# Nanobody changes against a molybdopterin dinucleotide-binding domain

The surface covered by this nanobody consists of a stretch of strand, a short helix and the neighbouring loops, where charged and hydrophobic side chains lie close together. It belongs to a molybdopterin dinucleotide-binding domain-containing protein from Streptomycetaceae. All structures and outcomes here were computed, and none was measured in an assay.

Target: MPAGYKHFFKLDSAKKVSGNTVVRVTPQTCKVNTENDEDVVYTPSGAARSLGFASGASVKVLRDTTTVKVAPKWLVNHELTNTPYFHYRVNGQNQITAMQEIYHP

Starting nanobody: EVQLVESGGGLVQTGGSLRLSCTASGSISTFTEIGWYRQVPGTQYELVAGIDKYGSIFYEDSVKGRFTISRDNAKNTLYLQMNSLKPEDTGMYYCAGWNKAPLKASWGQGTQVTVSS

Structure prediction before any mutation:
């Protein structure tokens, strides 16, 4: 699990709505697999929901072991890893201010 | 393993143009995505422009209309035409290709672009 982050979601989809990027996400709980200390398990913790982005939001995705910054609109119709989990933060208006992809085999 | 080598960087004045080239040791058409990234030292790599395996093209907002990504699959070469350059375009520019299966990225060594006032 990434240090300093406590909020996770699985990215279900991204689309353009009136010129803005909107993501559909399923909130997750992150736990270390106690049967294999090397694995991390993500389990849905709430209903899927749609979120928009705050101005200047940071989106970081994995390219192998390298984290790269992309604009939120890049997520539309783009394939990521097999299971695209992110840690994220939102502002008081429930808009994403940061999301960073987490390596998960 | 596809190796990528960038060229075409240099020093140019504001409003000028540069054309970057990225020559691959193998086919670039098999990447899930290949594109240009830039970095100011000490900061995160930022995707500037990319082409996916279906031919869909992405541009970062600040470069859209000024930069044009293209490729020549027969020459295994990716290009970035950079017009109307601004000082904020200054950075090290990298060509990188990424595959989803197997999960792997190939990165070039970078070419410096410096835009003076």
């Amino acid at each position: 699990m990434p240090a300093g982050y406590k909020h996770f979601f699985k990215l279900d989809s991204a689309k353009k709505v009136s010129g803005n990027t909107v993501v559909r996400v399923t909130p997750q709980t992150c736990k270390v697999n106690t049967e294999n200390d090397e694995d991390v398990v993500y389990t849905p913790s709430g209903a899927a929901r749609s979120l928009g982005f705050a101005s200047g939001a940071s989106v970081k995705v994995l390219r192998d072991t390298t984290t790269v910054k992309v604009a939120p609109k890049w997520l539309v119709n783009h394939e990521l890893t097999n299971t695209p989990y992110f840690h994220y933060r939102v502002n008081g208006q429930n808009q994403i201010t940061a999301m960073q992809e987490i390596y998960h085999p | 393993e596809v190796q990528l080598v960038e060229s075409g960087g240099g020093l140019v004045q504001t409003g000028g143009s540069l054309r970057l080239s990225c020559t691959a040791s193998g086919s670039i058409s098999t990447f899930t995505e290949i594109g240009w990234y830039r970095q100011v030292p000490g900061t995160q790599y930022e995707l500037v422009a990319g082409i996916d395996k279906y031919g869909s093209i992405f541009y970062e907002d600040s470069v859209k209309g000024r930069f044009t990504i293209s490729r020549d699959n027969a020459k295994n070469t990716l290009y970035l035409q950079m017009n109307s350059l601004k000082p904020e375009d200054t950075g090290m520019y990298y060509c990188a290709g990424w595959n989803k299966a197997p999960l792997k990225a190939s990165w070039g060594q970078g070419t410096q672009v410096t835009v003076s006032s």

Residues are numbered sequentially along each chain, without an antibody numbering scheme. In the starting model, the binder's framework lay along target T66 to V70 and paired backbones with K69. Its CDR2 covered target A71, K73 and W74, while CDR1 and CDR3 met at target R63. Each design made one change to the running best, initially this starting sequence.

## Design 1: F58Y

Binder F58, in CDR2, rested against target A71, K73 and W74. Adding a hydroxyl left computed binding about level, and the change was not kept. The tyrosine packed only on A71, while binder Q44 reached target T67, so losses and gains may have balanced.

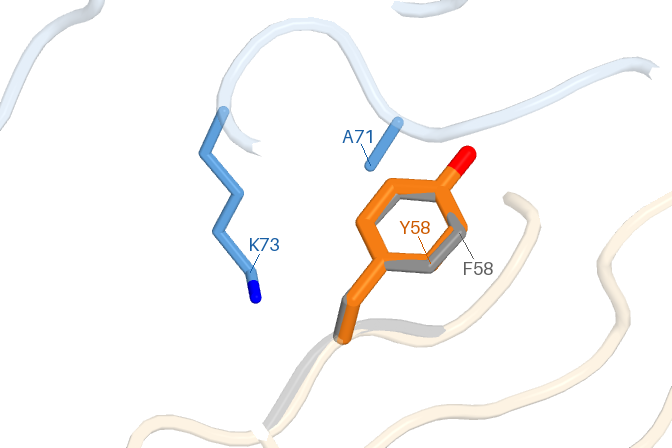
F58Y near target A71 and K73, with the old binder laid onto the new pose (old side chain gray, new one orange, target residues blue). Dashes in these pictures mark polar contacts in a single prediction; the text follows the consensus of the predictions, so the two can differ.

## Design 2: W98E

In CDR3, binder W98 lay against target R63. With glutamate there, the modelled interaction became far weaker. No reliable pose emerged. Although an acid could in principle pair with arginine, the broad aromatic face probably mattered more.

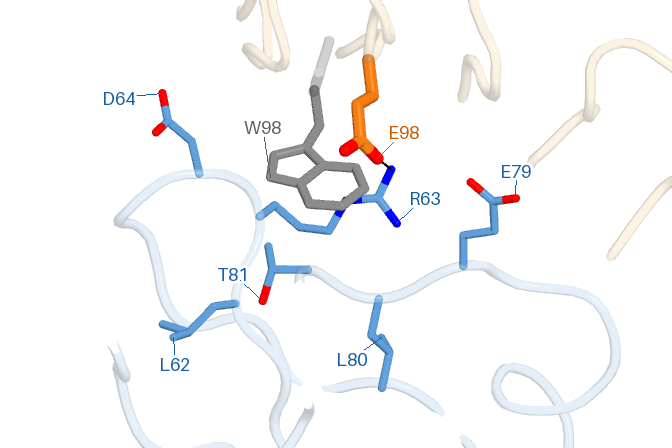
W98E beside target L62, R63, D64, E79, L80 and T81.

## Design 3: K100N

Binder K100, also in CDR3, only grazed target E79, L80 and T81. The asparagine variant was far inferior by the score and could not be placed confidently. Such light contacts hardly explain the drop, though lost attraction to E79 may have contributed.

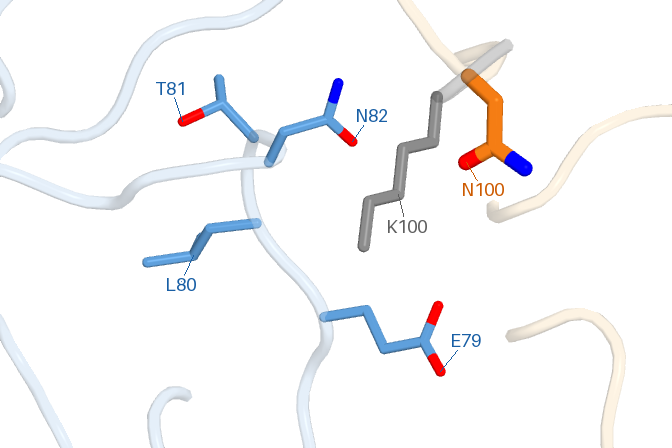
K100N laid onto the earlier pose, near target E79, L80, T81 and N82.

## Design 4: Y59S

Binder Y59 in CDR2 brushed target K73. Shrinking it to serine made little difference to predicted binding, and the starting sequence remained the running best. S59 had no persistent target contact, but binder E60 gained a salt bridge to target K69. The ring seemed dispensable in this background.

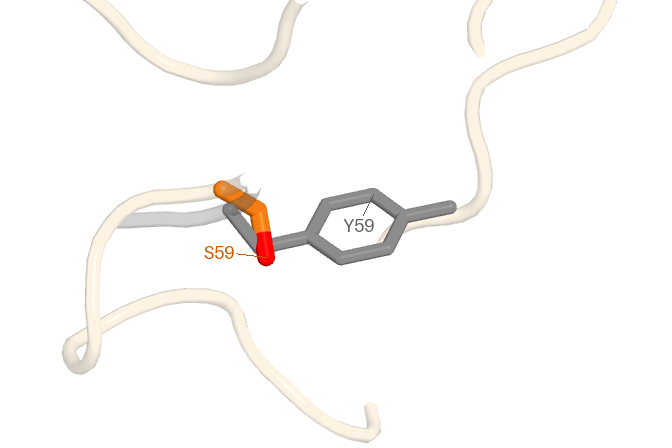
Y59S with the old binder laid onto the new pose and no target residue close enough to draw.

## Design 5: D52T

Binder D52, in CDR2, had no lasting contact with the target. Computed binding went up with threonine, and this design became the running best. T52 lightly touched target H78, and binder E33 gained a hydrogen bond to target W74. Removing a nearby negative charge may have helped E33 settle.

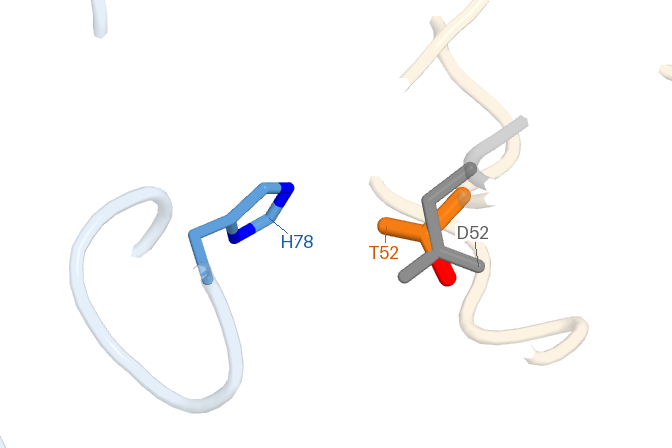
D52T beside target H78.

## Design 6: W98Q

Binder W98 now packed against both R63 and W74 of the target. Glutamine sent computed binding sharply down. It still met R63 but no longer W74, and new packing of binder W107 on target T66 did not compensate. As with glutamate, a narrow polar side chain seemed a poor substitute for the indole.

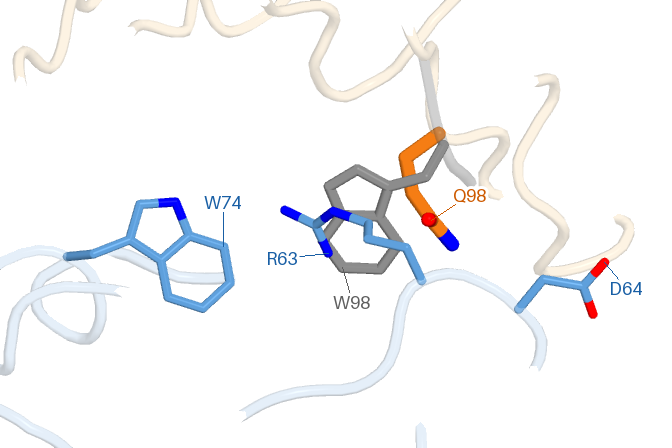
W98Q with target R63, D64 and W74.

## Design 7: E33L

Binder E33 in CDR1 formed a salt bridge with target R63, hydrogen-bonded to W74 and H78, and packed against W74. Leucine made the modelled interaction much weaker, leaving no dependable pose. A hydrocarbon side chain can supply none of those polar bonds, which likely explains the loss.

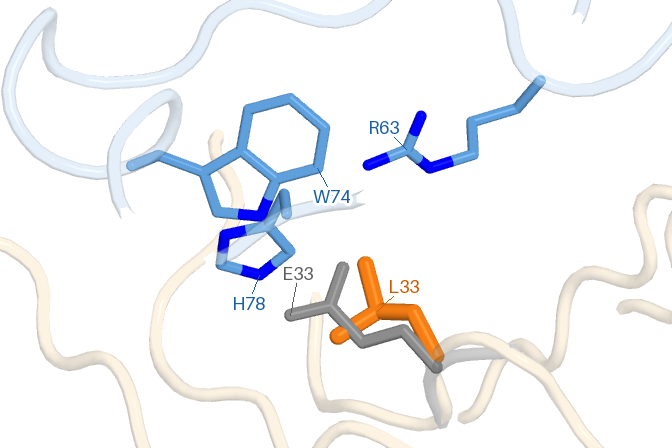
E33L laid onto the earlier pose, among target R63, W74 and H78.

## Design 8: Y54W

Binder Y54 in CDR2 made only glancing contact with target E79. Tryptophan was inferior by the score and found no steady contact of its own. Binder Q44 and W107 gained packing, but three hydrogen bonds disappeared: binder E33 to target W74, binder Y37 to target R63, and binder Y59 to target K73. The larger ring may have shifted the whole pose.

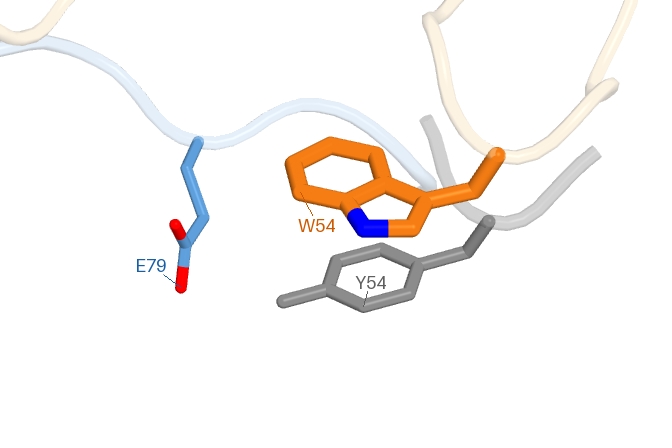
Y54W near target E79.

## Design 9: A101S

In CDR3, binder A101 did not engage the target consistently. With serine the modelled interaction got stronger, and the change joined D52T in the running best. S101 made no steady contact either, so the contacts do not explain the gain. An effect on loop shape is possible.

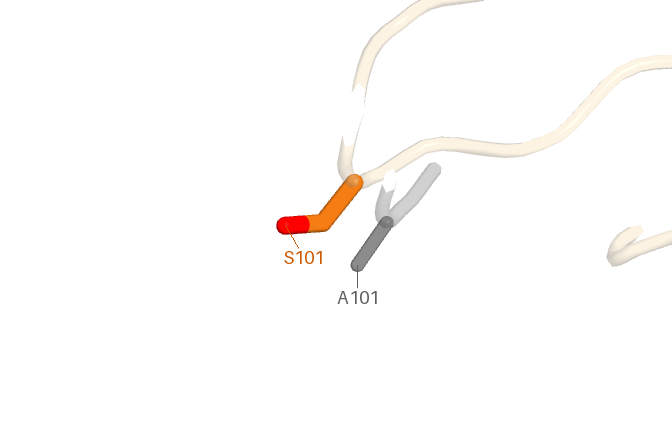
A101S, with no target residue close enough to draw.

## Design 10: A105K

Binder A105, late in CDR3, sat against target R63. Computed binding fell steeply with lysine, and no convincing pose was found. A long, positive side chain would probably both crowd and repel the arginine.

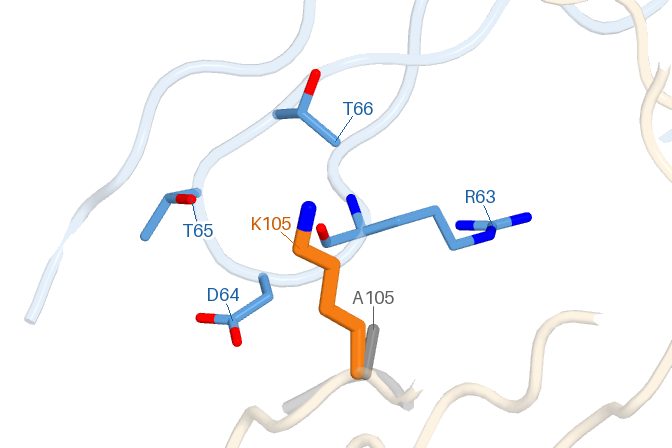
A105K laid onto the earlier pose, by target R63, D64, T65 and T66.

## Design 11: E33Q

Binder E33 still linked target R63, W74 and H78. Glutamine, similar in shape but neutral, was far inferior by the score and gave no trustworthy pose. Since an amide can still hydrogen-bond, this pointed to the negative charge as the key feature.

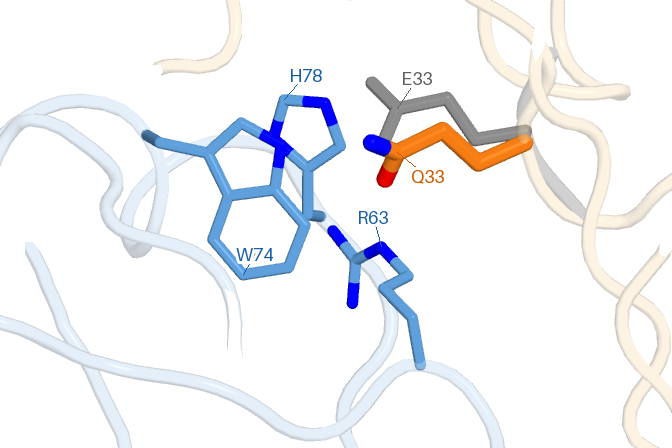
E33Q laid onto the earlier pose, with target R63, W74 and H78.

## Design 12: Y59W

In the running best, binder Y59 made a backbone hydrogen bond to target K73. Tryptophan greatly weakened the modelled interaction. W59 only skimmed K73, and binder L103 and W107 came away from target L62 and R63, respectively. Binder Y45 gained packing on target T66, and binder K64 moved away from the like-charged K73, but neither was enough. Given that serine was tolerated earlier, extra bulk may have displaced the binder.

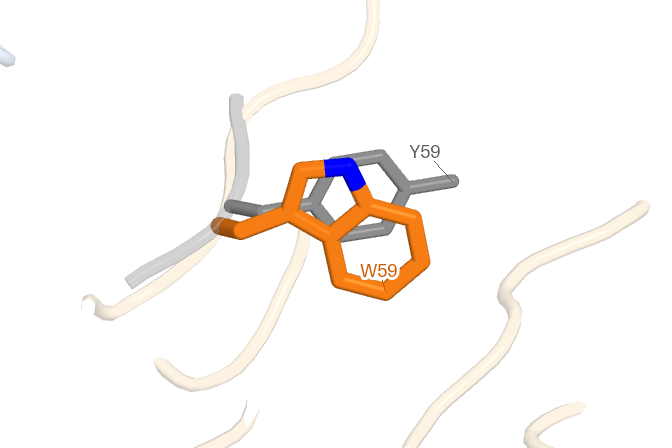
Y59W, with no target residue within drawing range.

## Design 13: L103M

Binder L103 in CDR3 leaned on target L62. Computed binding went down with methionine, which packed on target T81 instead. Binder W98 reached target L80, but binder K100 lost a salt bridge with target E79 that the running best had. The branched leucine may have seated the loop better.

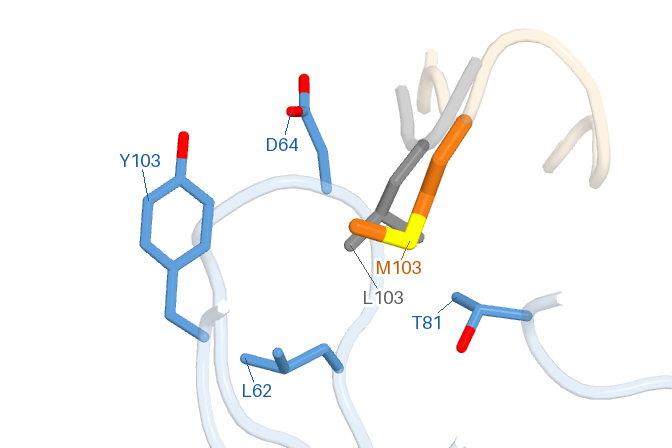
L103M near target L62, D64, T81 and Y103.

## Design 14: A105S

Binder A105 was tucked against target R63. Serine was roughly equal by the score and was not carried forward. It kept that packing and added a hydrogen bond to the R63 backbone, while binder K100 and W107 lost packing on target E79 and R63, respectively. A small side chain evidently fitted, with no net benefit from the hydroxyl.

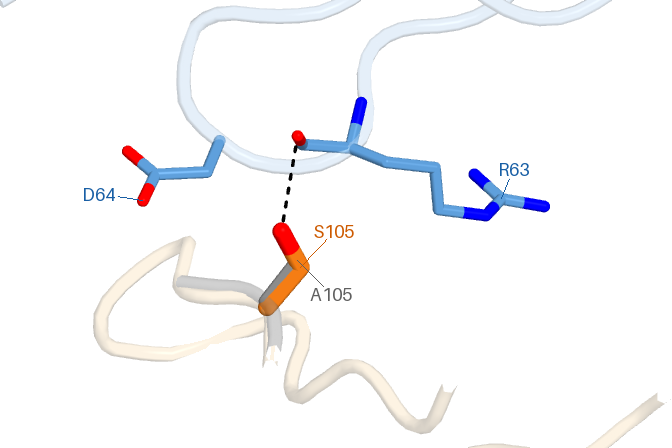
A105S beside target R63 and D64.

## Design 15: E33R

This change reversed the charge of binder E33, the partner of target R63, W74 and H78. The modelled interaction was far weaker, and the pose became uncertain. Arginine facing arginine would be expected to repel, consistent with the need for an acid suggested by leucine and glutamine.

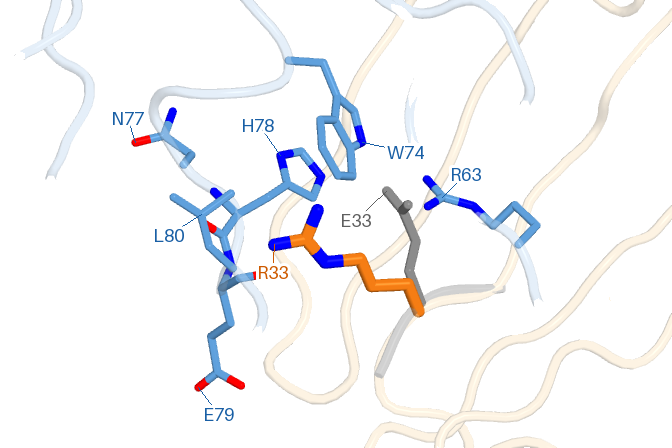
E33R laid onto the earlier pose, with target R63, W74, N77, H78, E79 and L80.

## Design 16: F58Y

With D52T and A101S in place, binder F58 packed on target K73 and W74. Tyrosine raised computed binding and entered the running best. It kept both contacts, packed on target A71 and hydrogen-bonded to that residue's backbone, while binder T52 settled against target H78. The same change had been neutral in the starting sequence, so the intervening changes may have positioned the ring to use its hydroxyl.

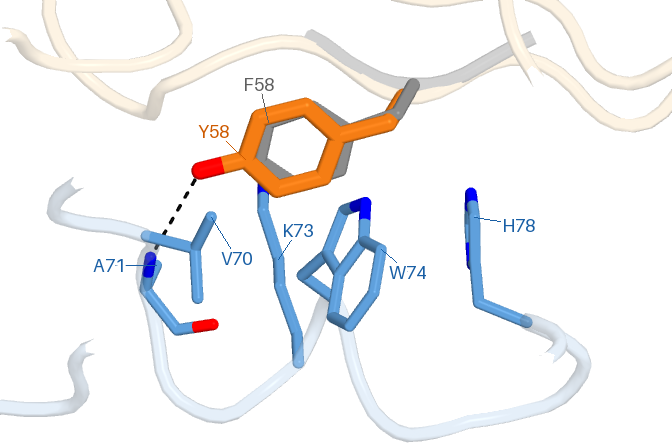
F58Y among target V70, A71, K73, W74 and H78.

## Design 17: L103D

Binder L103 now nestled against target L62, D64 and T81. Aspartate was inferior by the score. It hydrogen-bonded to the D64 backbone but brought two negative charges close together. Despite some new contacts elsewhere, binder E33 lost its hydrogen bonds to target W74 and H78, and binder Y37 its bond to target R63. Charge repulsion and lost hydrophobic packing probably both contributed.

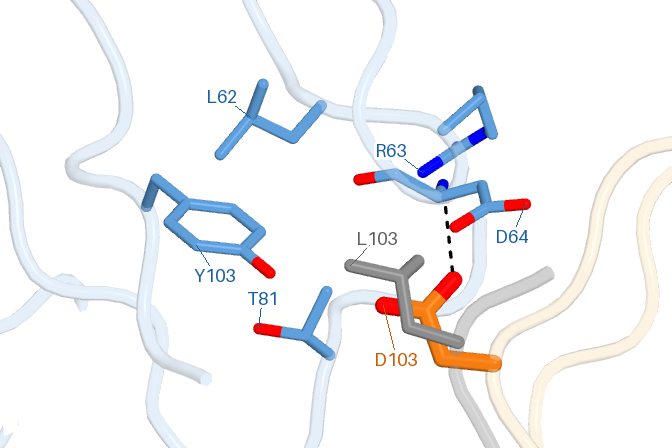
L103D near target L62, R63, D64, T81 and Y103.

## What the predictions favor

The best design overall was Design 16, carrying D52T, F58Y and A101S. It was far superior to the start by the score, although its predicted interface was only moderately confident.

Final nanobody: EVQLVESGGGLVQTGGSLRLSCTASGSISTFTEIGWYRQVPGTQYELVAGITKYGSIYYEDSVKGRFTISRDNAKNTLYLQMNSLKPEDTGMYYCAGWNKSPLKASWGQGTQVTVSS

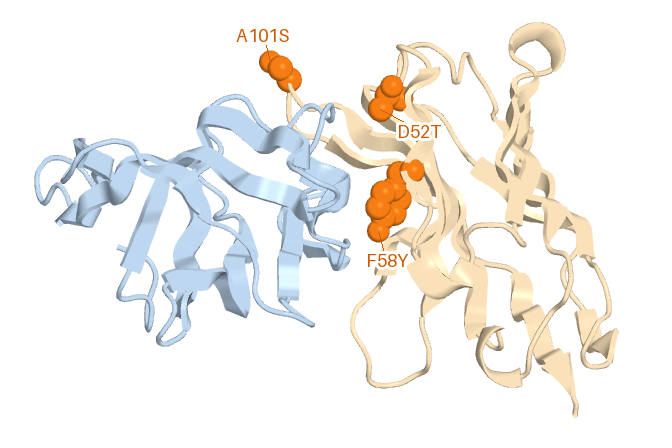
The final complex, with the target pale blue, the binder pale orange and the side chains that differ from the start as orange spheres.

The predictions favored a binder built around target R63 and W74: an acid at binder position 33, a broad aromatic at 98 and a small residue at 105. At the edges, they favored binder K100 near target E79, L103 against target L62 and T81, T52 by target H78, and S101 for reasons that remained unclear. With T52 and S101 present, tyrosine at 58 suited the target's A71, K73 and W74 patch.

The framework also carried much of the modelled interface. Binder Y45 and L47 paired backbones with target K69, binder Y37 and W107 met target R63 and V68, and binder D61 formed a salt bridge with target K73. These positions were never varied, so their preferences remained untested.

The changes to avoid, by these predictions, were neutralizing or reversing E33, replacing W98 with a narrow polar residue, swapping K100 for asparagine, putting a positive charge beside target R63, exchanging L103 for methionine or aspartate, and enlarging Y54 or Y59 to tryptophan.